# A nanobody against a helix-and-loop surface of a hydrolase

The nanobody covers a hydrolase surface made of a helical face rich in leucine and valine, adjoining loops that mix nonpolar and charged side chains, and a polar helix end beside a short strand. All structures and binding outcomes described here are computed, and none has been measured.

Target sequence: MIIAVDFDGTISRGEYPAIAGEQPYAGEVLRRLHEQGHYIIIWTCRTGERLLEAVNWLLERRIPFDRVNEHNPENIAQYGPGGRKVYAHCYIDDKNIGGFPGWIACQKEIERMETEYKTSRRHAL

Starting nanobody: QVQLVESGGGLVQPGGSLRLSCAASGFYFSYSEMNWVRQPPGKGLEWVSDINDDGSETTYADSVEGRFTIIRDNDKKMVYLQMTSLKTEDTAVYYCARGPRLEILGKVLLELAYEGQGTQVTVSS

Folding the sequences together gives this model.
């Protein structure tokens, strides 16, 4: 699946613009999701120097991603240049209504969603 | 599960040529940027080359530019590294890897990681 993930307060801890650490299990879960073949888009409000800092921080910790603030190329090819909202099958953000459930809960729900998605495709075939 | 399987390494003399192959499976290959990285004996990972998703853009480390060519075949899910004019300093384990090439404020950012077993290239007289 395509997964859009916010940076501040979701992967990282600290008061913006500071990066004071990693949210519990963020890197571990993202590495596992990426190893499972999920497509990870970092979707952040950071720009310029603050974005450079965030991306360097991710790379230093070996937290994987496929794109930063860009659509998946398949979506562009199929539907043309997208609007400002990044297309994804799910969105992980600490500002969601209901709050951030934590990375372990996100991993379990993504695994459930992928199983349901594969089952629906199997029945349609 | 993501799999990246490198092959085509071997022993060659200085000035020789070699073509490395990488077979990919288990992820959105046609929509992922691909890299070659290498690990010389007793040294850390060194970035070699990058190719974008459709193969229209390639970049090279200064040390290999003009001698190496990165190629991809999205139908076969393959990445290649055509190496010519090989030098003893090209001796390393070579890995293919997923990861975006980003340019932020004129700085190039690349992930130095690998997922496969690699293929050994040895250049000696």
């Amino acid at each position: 699946m395509i997964i859009a993930v916010d940076f501040d307060g979701t992967i990282s801890r600290g008061e913006y613009p500071a990066i004071a650490g990693e949210q519990p299990y963020a890197g571990e879960v993202l590495r596992r999701l990426h190893e499972q073949g999920h497509y990870i888009i970092i979707w952040t409000c950071r720009t310029g120097e603050r974005l450079l800092e965030a991306v360097n921080w991710l790379l230093e910790r070996r937290i994987p991603f496929d794109r930063v603030n860009e659509h998946n190329p398949e979506n562009i090819a199929q539907y043309g240049p997208g609007g400002r909202k990044v297309y994804a099958h799910c969105y992980i953000d600490d500002k969601n209504i209901g709050g951030f459930p934590g990375w372990i809960a996100c991993q379990k729900e993504i695994e459930r969603m992928e199983t349901e998605y594969k089952t629906s495709r199997r029945h349609a075939l | 599960q993501v799999q990246l399987v490198e092959s085509g390494g071997g022993l060659v003399q200085p000035g020789g040529s070699l073509r490395l192959s990488c077979a990919a499976s288990g992820f959105y290959f046609s929509y992922s940027e691909m890299n070659w990285v290498r690990q010389p004996p007793g040294k850390g990972l060194e970035w070699v080359s990058d190719i974008n998703d459709d193969g229209s853009e390639t970049t090279y480390a200064d040390s290999v530019e003009g001698r190496f060519t990165i190629i991809r075949d999205n139908d076969k899910k393959m990445v290649y590294l055509q190496m010519t004019s090989l030098k003893t300093e090209d001796t390393a384990v070579y890995y293919c890897a997923r990861g975006p090439r980003l340019e932020i404020l004129g700085k190039v950012l690349l992930e130095l990681a690998y997922e496969g077993q690699g293929t050994q290239v040895t250049v000696s007289s």

Numbering runs sequentially along each chain and follows no antibody scheme. Each candidate is made from the parent, meaning the best design so far, and is compared with it.

In the starting model, the binder's third complementarity-determining loop (CDR3) lies across target Leu51, Leu52, Val55, Leu59 and Phe65. CDR1 meets target Tyr39, while binder Glu33 and Asp53 form salt bridges with target Arg67.

## The surface around target Tyr39 and Arg67

The first candidate combines Ser32Tyr and Glu33Tyr in CDR1 with Glu111Asn in CDR3, and it ranks worse. In the parent, Ser32 grazes target Tyr39 and Asp66, Glu33 pairs with target Arg67, and Glu111 rests on target Leu59. The candidate cannot be placed reliably on the target. Crowding by the new rings or loss of the charge pair could be responsible, but the substitutions are not separated.

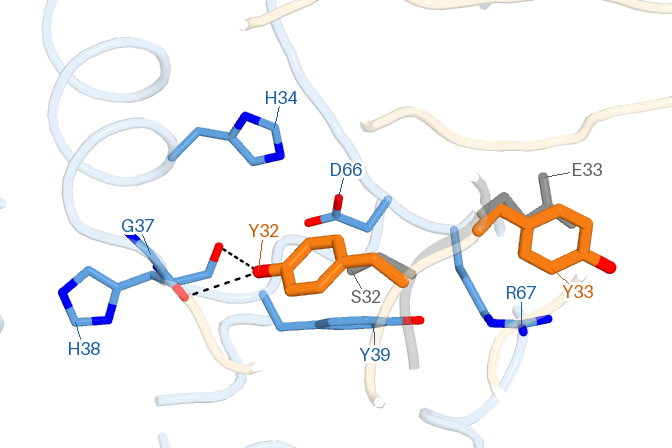
Ser32Tyr and Glu33Tyr near target Tyr39, Asp66 and Arg67, with old side chains in gray, new ones in orange and target residues in blue. Throughout, dashed lines are the polar contacts of just the one model drawn; the discussion ignores those that don't recur across predictions.

Phe27Asn in CDR1 with Asp53Arg in CDR2 gives a far poorer predicted binder. The parent's Phe27 only brushes target Gly37, whereas Asp53 pairs with target Arg67 and lies against Pro73. No dependable pose emerges. Repulsion is a plausible contributor, since a positive side chain now replaces an acid beside the target arginine.

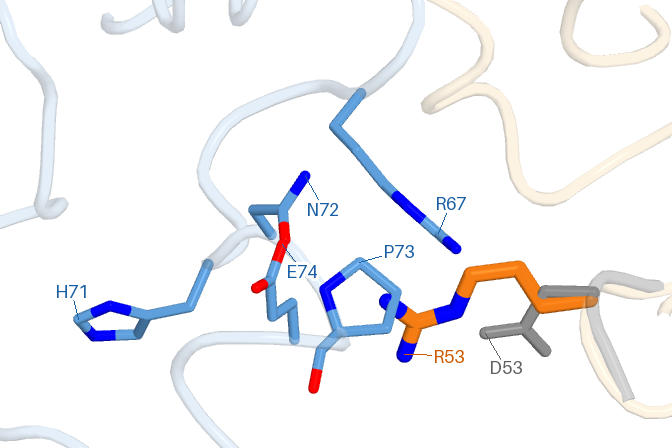
Asp53Arg, overlaid on the parent's pose, beside target Arg67, Pro73 and Glu74.

## CDR1 and the nonpolar helix face

A candidate carrying Ser32Gly and Ile104His is predicted to bind far worse. Ser32 makes only glancing contact in the parent, but Ile104 in CDR3 sits among target Leu51, Leu52 and Val55. The new binding mode is uncertain. Polar histidine may suit that aliphatic patch poorly, and glycine may also loosen CDR1.

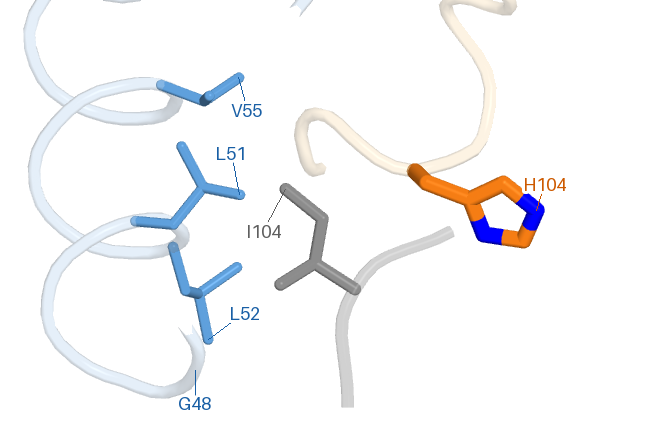
Ile104His, superimposed on the parent's pose, with target Leu51, Leu52 and Val55.

Ser32Val alone ranks far worse. The light contact of serine with target Tyr39 and Asp66 gives little warning of this, yet the valine candidate has no reliable pose. The position may need a small polar side chain, either for lack of room or to maintain the shape of the loop.

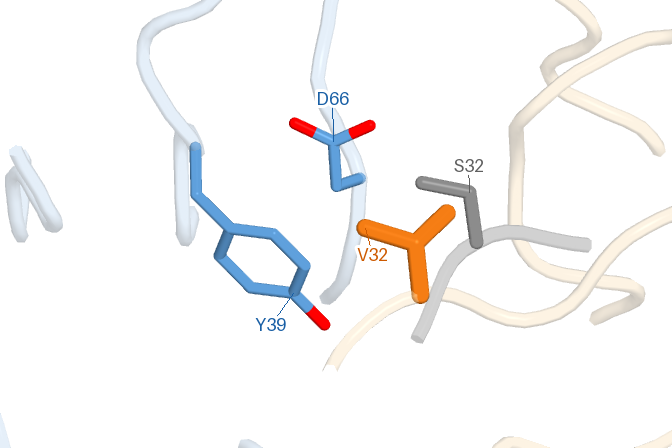
Ser32Val beside target Tyr39 and Asp66.

Within CDR3, Pro100Ile, Ile104Leu and Leu109Tyr together make a far poorer predicted binder. In the parent, Pro100 lies on target Phe65 and Asp66, while Ile104 and Leu109 share target Leu52 and Val55. The replacements remain largely hydrophobic but yield no well-defined complex, which suggests that side-chain shape or loop geometry also matters.

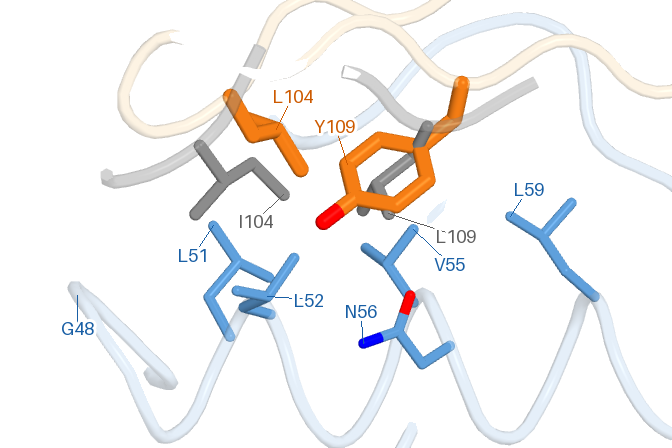
Leu109Tyr and Ile104Leu along target Leu51, Leu52, Val55 and Leu59.

With Gly26Tyr, Tyr31Arg and Ser32Trp in CDR1, the design ranks far worse. The parent's Tyr31 hydrogen-bonds through its backbone to target Tyr39 and leans on target Pro73 and Glu74, while Gly26 and Ser32 only skim the surface. The candidate's placement is unresolved. It both replaces a contacting ring and puts bulk at two small positions, and either could disturb the loop.

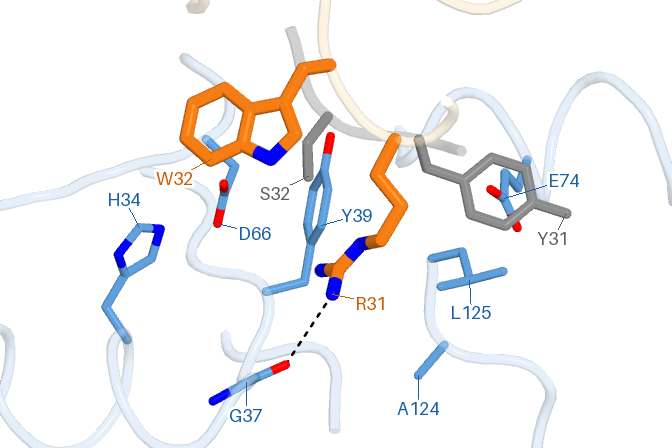
Tyr31Arg and Ser32Trp near target Tyr39, Asp66 and Glu74.

The single substitution Tyr28Thr is predicted to bind far worse. Binder Tyr28 rests against target Tyr39, and with threonine the model finds no convincing arrangement. The short side chain probably cannot replace the broad aromatic surface. The starting design remains the parent.

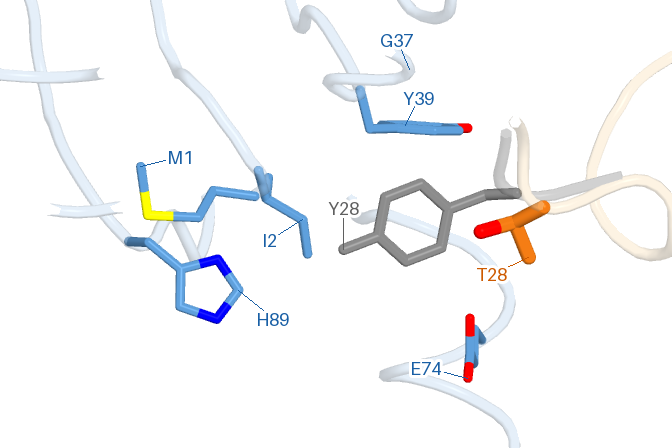
Tyr28Thr with target Met1, Ile2 and Tyr39.

## The CDR3 flank near target Leu59 and His34

Leu110Val in CDR3 ranks better and is carried forward. Leu110 grazes target Leu59, whereas valine makes no persistent target contact. Elsewhere, binder Phe27 settles on target Gly37, Tyr28 reaches target Met1 and Leu109 reaches target Leu59, while Leu102 loses target Val68. Any benefit therefore seems indirect, perhaps through a small shift in how the loops sit.

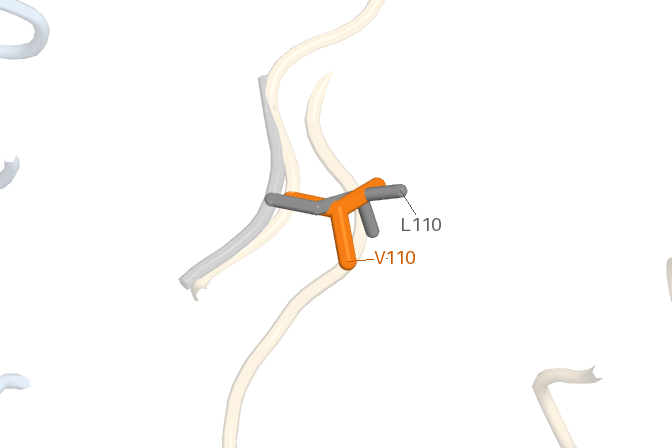
Leu110Val, with no target residue close enough to be drawn.

Adding Glu111Asn and Ala113Ser produces a better predicted binder, which becomes the parent. Asn111 keeps the contact with target Leu59, adds Phe65 and hydrogen-bonds to the backbone of target Ile63. Ser113 forms a hydrogen bond with target His34, where alanine has no lasting contact. Removing a charge beside nonpolar residues and adding polar partners could both help, although their shares are unknown.

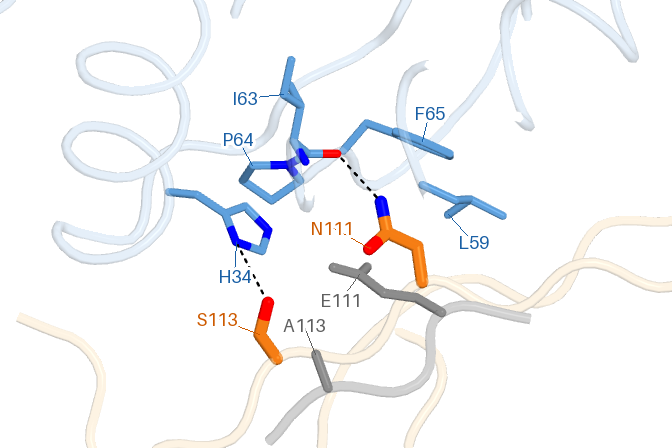
Glu111Asn and Ala113Ser with target His34, Leu59, Ile63 and Phe65.

## CDR3 along the helix and adjoining loops

On this parent, the combination of Pro100Ile, Ile104Leu and Leu109Tyr again ranks far worse, this time with an interpretable pose. Ile100 retains the contacts of proline, Leu104 loses target Leu51, and Tyr109 leaves target Leu52 and Val55 to lie on Asn56 and Leu59. Binder Lys107 and Asn111 also lose packing. New contacts, including a salt bridge from binder Arg98 to target Asp66, apparently fail to offset a poorer fit on the helix.

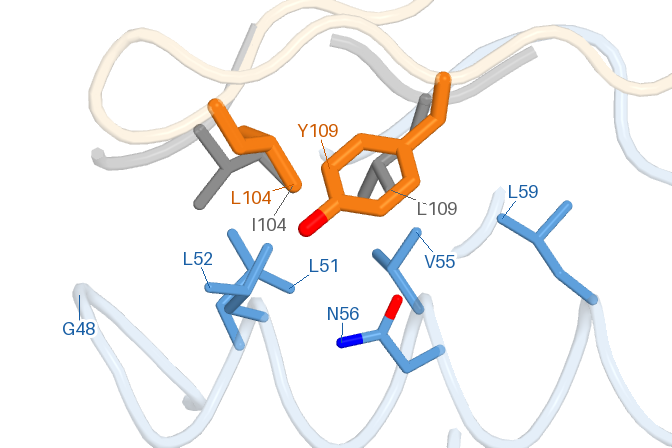
Ile104Leu and Leu109Tyr with target Leu51, Leu52, Val55, Asn56 and Leu59.

The candidate with Leu105Arg and Asn111Trp is a far poorer predicted binder. In the parent, Leu105 covers target Gly48 and Glu49, and Asn111 fits against target Leu59, Ile63 and Phe65. Arginine might be expected to pair with target Glu49, but no trustworthy pose results. Tryptophan may be too large for its site, though the arginine could equally be at fault.

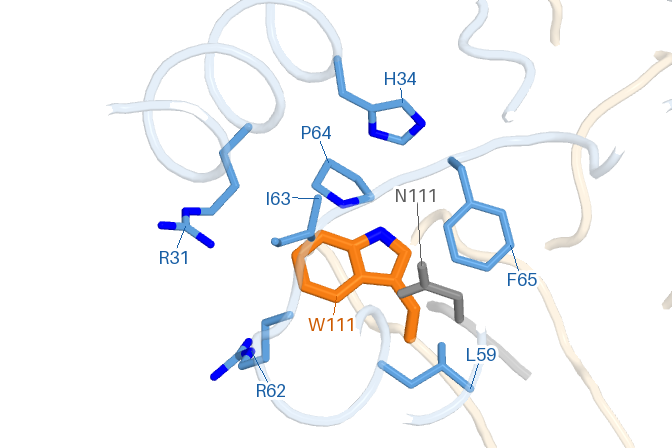
Asn111Trp among target Leu59, Ile63, Pro64 and Phe65.

Two conservative substitutions, Leu102Val and Ser113Thr, together rank far worse. The shorter Val102 keeps target Val68 but loses Phe65, and Thr113 only brushes target His34, without the hydrogen bond made by serine. Binder Asp53 also loses its salt bridge, while Arg98 gains polar contacts with target His38 and Asp66. Exact reach and branching appear to matter at one or both substituted positions.

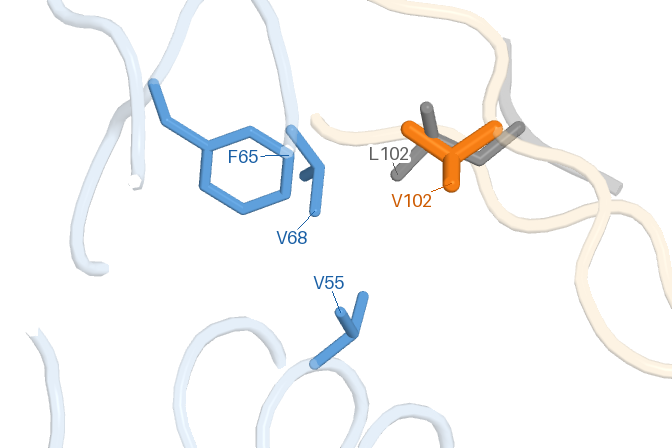
Leu102Val beside target Val55, Phe65 and Val68.

Ser30Asn in CDR1 paired with Leu105Ile in CDR3 is predicted to bind worse. Asn30 gives up the faint contact of serine with target Pro73. Ile105 keeps target Gly48 and Glu49 and adds Leu52, but the salt bridge between binder Asp53 and target Arg67 disappears. That distant loss may outweigh the extra packing.

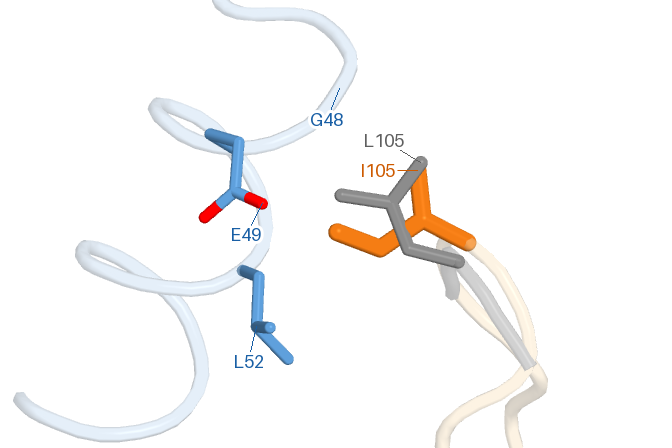
Leu105Ile next to target Gly48, Glu49 and Leu52.

Combining Asp53Phe, Pro100Gly and Ser113Ile yields a far poorer predicted binder. Phe53 trades the salt bridge for wider packing on target Pro73, Glu74 and Ala77. Gly100 lets go of target Phe65 and Asp66, and Ile113 lies on target His34 and Pro64 without a hydrogen bond. Although binder Glu33 now pairs with target Arg67, Tyr28 loses its packing on target Tyr39 and Tyr31 its hydrogen bond there. The disruption is too widespread to assign to one substitution.

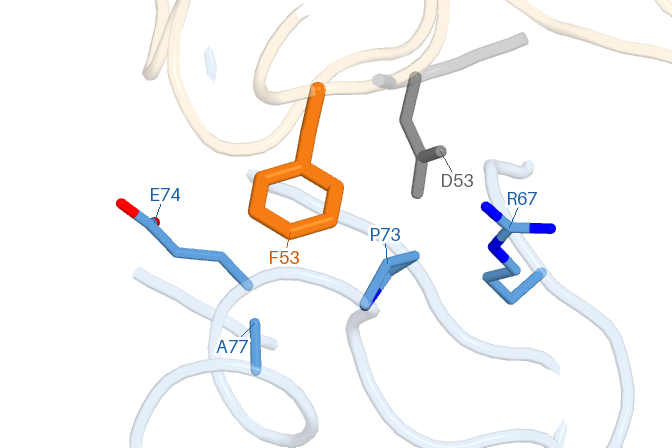
Asp53Phe with target Arg67, Pro73, Glu74 and Ala77.

## The patch formed by target Leu59 and Phe65

Leu109Tyr with Asn111Arg ranks far worse. The parent's Leu109 spans target Leu52, Val55 and Leu59, with Asn111 alongside, and the candidate has no settled pose. Every candidate containing Tyr109 has fared badly, but always in company with other substitutions. Here a long, charged arginine beside nonpolar target residues is another possible cause.

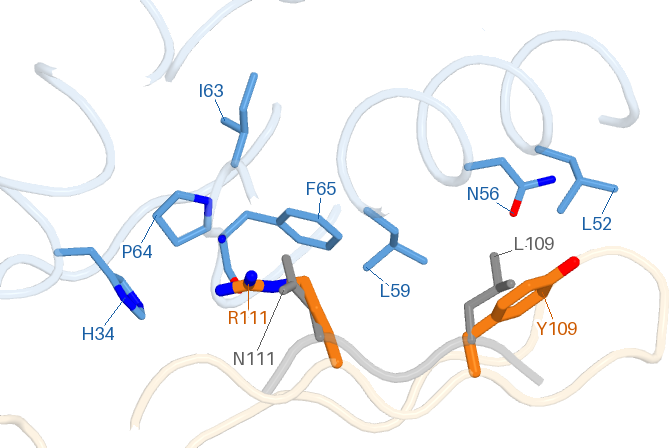
Asn111Arg and Leu109Tyr near target Leu52, Asn56, Leu59 and Phe65.

Asn111Val on its own ranks about the same, and the parent is retained. Valine preserves the packing on target Leu59 and Phe65 but cannot make the side-chain hydrogen bond to the backbone of target Ile63. That bond thus appears dispensable, and a compact, uncharged side chain may be what suits this position.

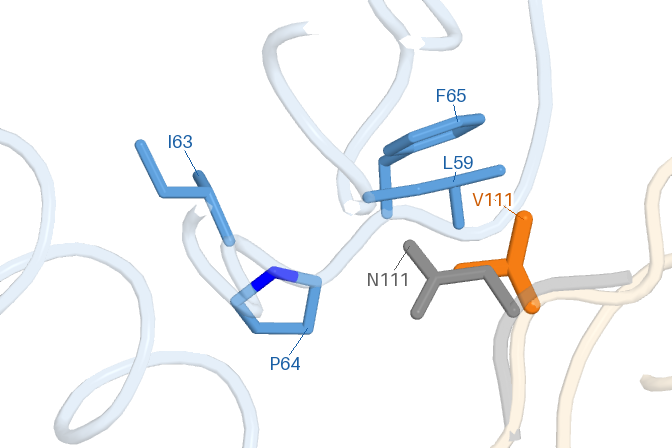
Asn111Val against target Leu59, Ile63, Pro64 and Phe65.

## Positions at the margin of the interface

The candidate with Thr58Lys, Val108Thr and Val110Leu is predicted to bind better and becomes the parent. Binder positions 58, at the end of CDR2, and 108, in CDR3, have no sustained target contact before or after. The restored Leu110 only grazes target Leu59, as Val110 does in its parent. The contacts do not explain the gain.

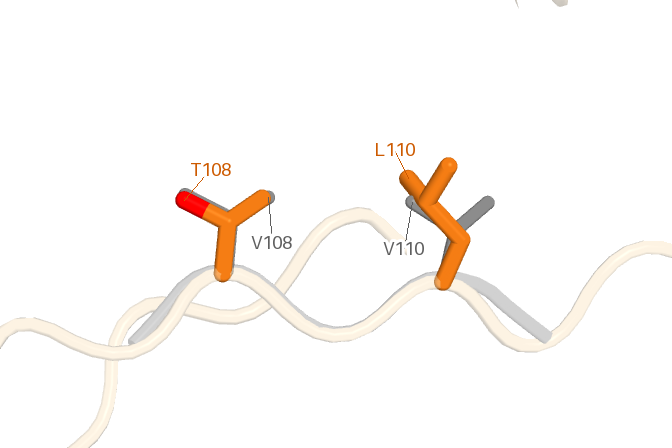
Val110Leu and Val108Thr, with no target residue near enough to be shown.

Reversing two of these with Lys58Thr and Thr108Val leaves the ranking essentially unchanged, so the parent stays. Neither position engages the target in either form. This points to the return of Leu110 as the likely source of the preceding gain. Because the opposite substitution ranks better in the starting design, the preference at position 110 may depend on its neighbours.

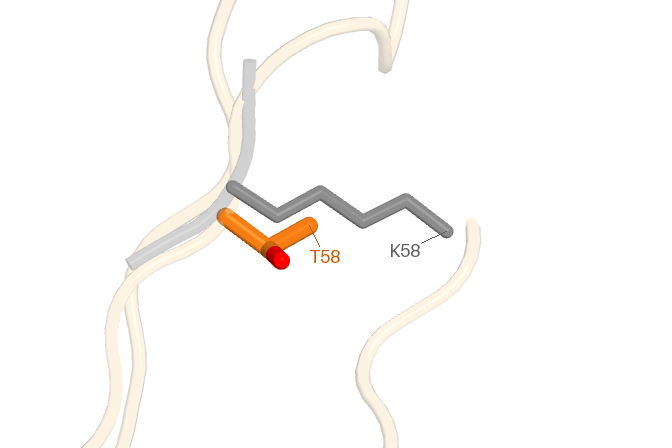
Lys58Thr, with no target residue within drawing range.

## The interface as a whole

The best design is the candidate that introduces Thr58Lys, Val108Thr and Val110Leu. It ranks far better than the start and has a confidently modelled interface. Its net substitutions are Thr58Lys, Val108Thr, Glu111Asn and Ala113Ser. Since the first two can be reversed together with little effect, the latter pair appears to carry the improvement.

Final nanobody: QVQLVESGGGLVQPGGSLRLSCAASGFYFSYSEMNWVRQPPGKGLEWVSDINDDGSEKTYADSVEGRFTIIRDNDKKMVYLQMTSLKTEDTAVYYCARGPRLEILGKTLLNLSYEGQGTQVTVSS

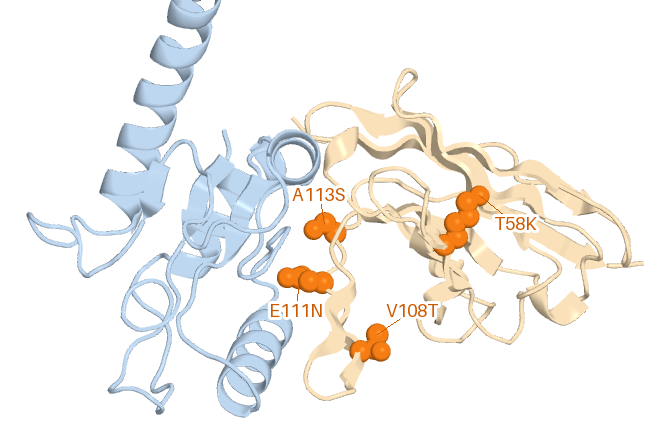
The whole final complex, with the target in pale blue, the binder in pale orange and side chains that differ from the start as orange spheres.

The predictions favor a closely fitted aliphatic CDR3. Binder Ile104 and Leu109 cover the target helix at Leu51, Leu52, Val55 and Leu59, flanked by binder Leu105 and Lys107, while Pro100 and Leu102 cover target Phe65. Binder position 111 suits a compact neutral residue such as asparagine or valine. Serine is favored at 113 alongside it, although its hydrogen bond to target His34 is not among the final model's main contacts.

Around this core, the favored designs keep binder Tyr28 and Tyr31 against target Tyr39, a small serine at binder position 32, and acidic Asp53 opposite target Arg67. Binder Arg98 and the Val2 backbone hydrogen-bond to target His34 and Glu35, respectively.

The clearest substitutions to avoid are Tyr28Thr and Ser32Val, each predicted to bind far worse on its own. With less certainty, because they occur only in combinations, the predictions also disfavor removing the acid at binder position 53, reshaping positions 100, 102 and 104, and placing large aromatic or charged side chains at 109 and 111.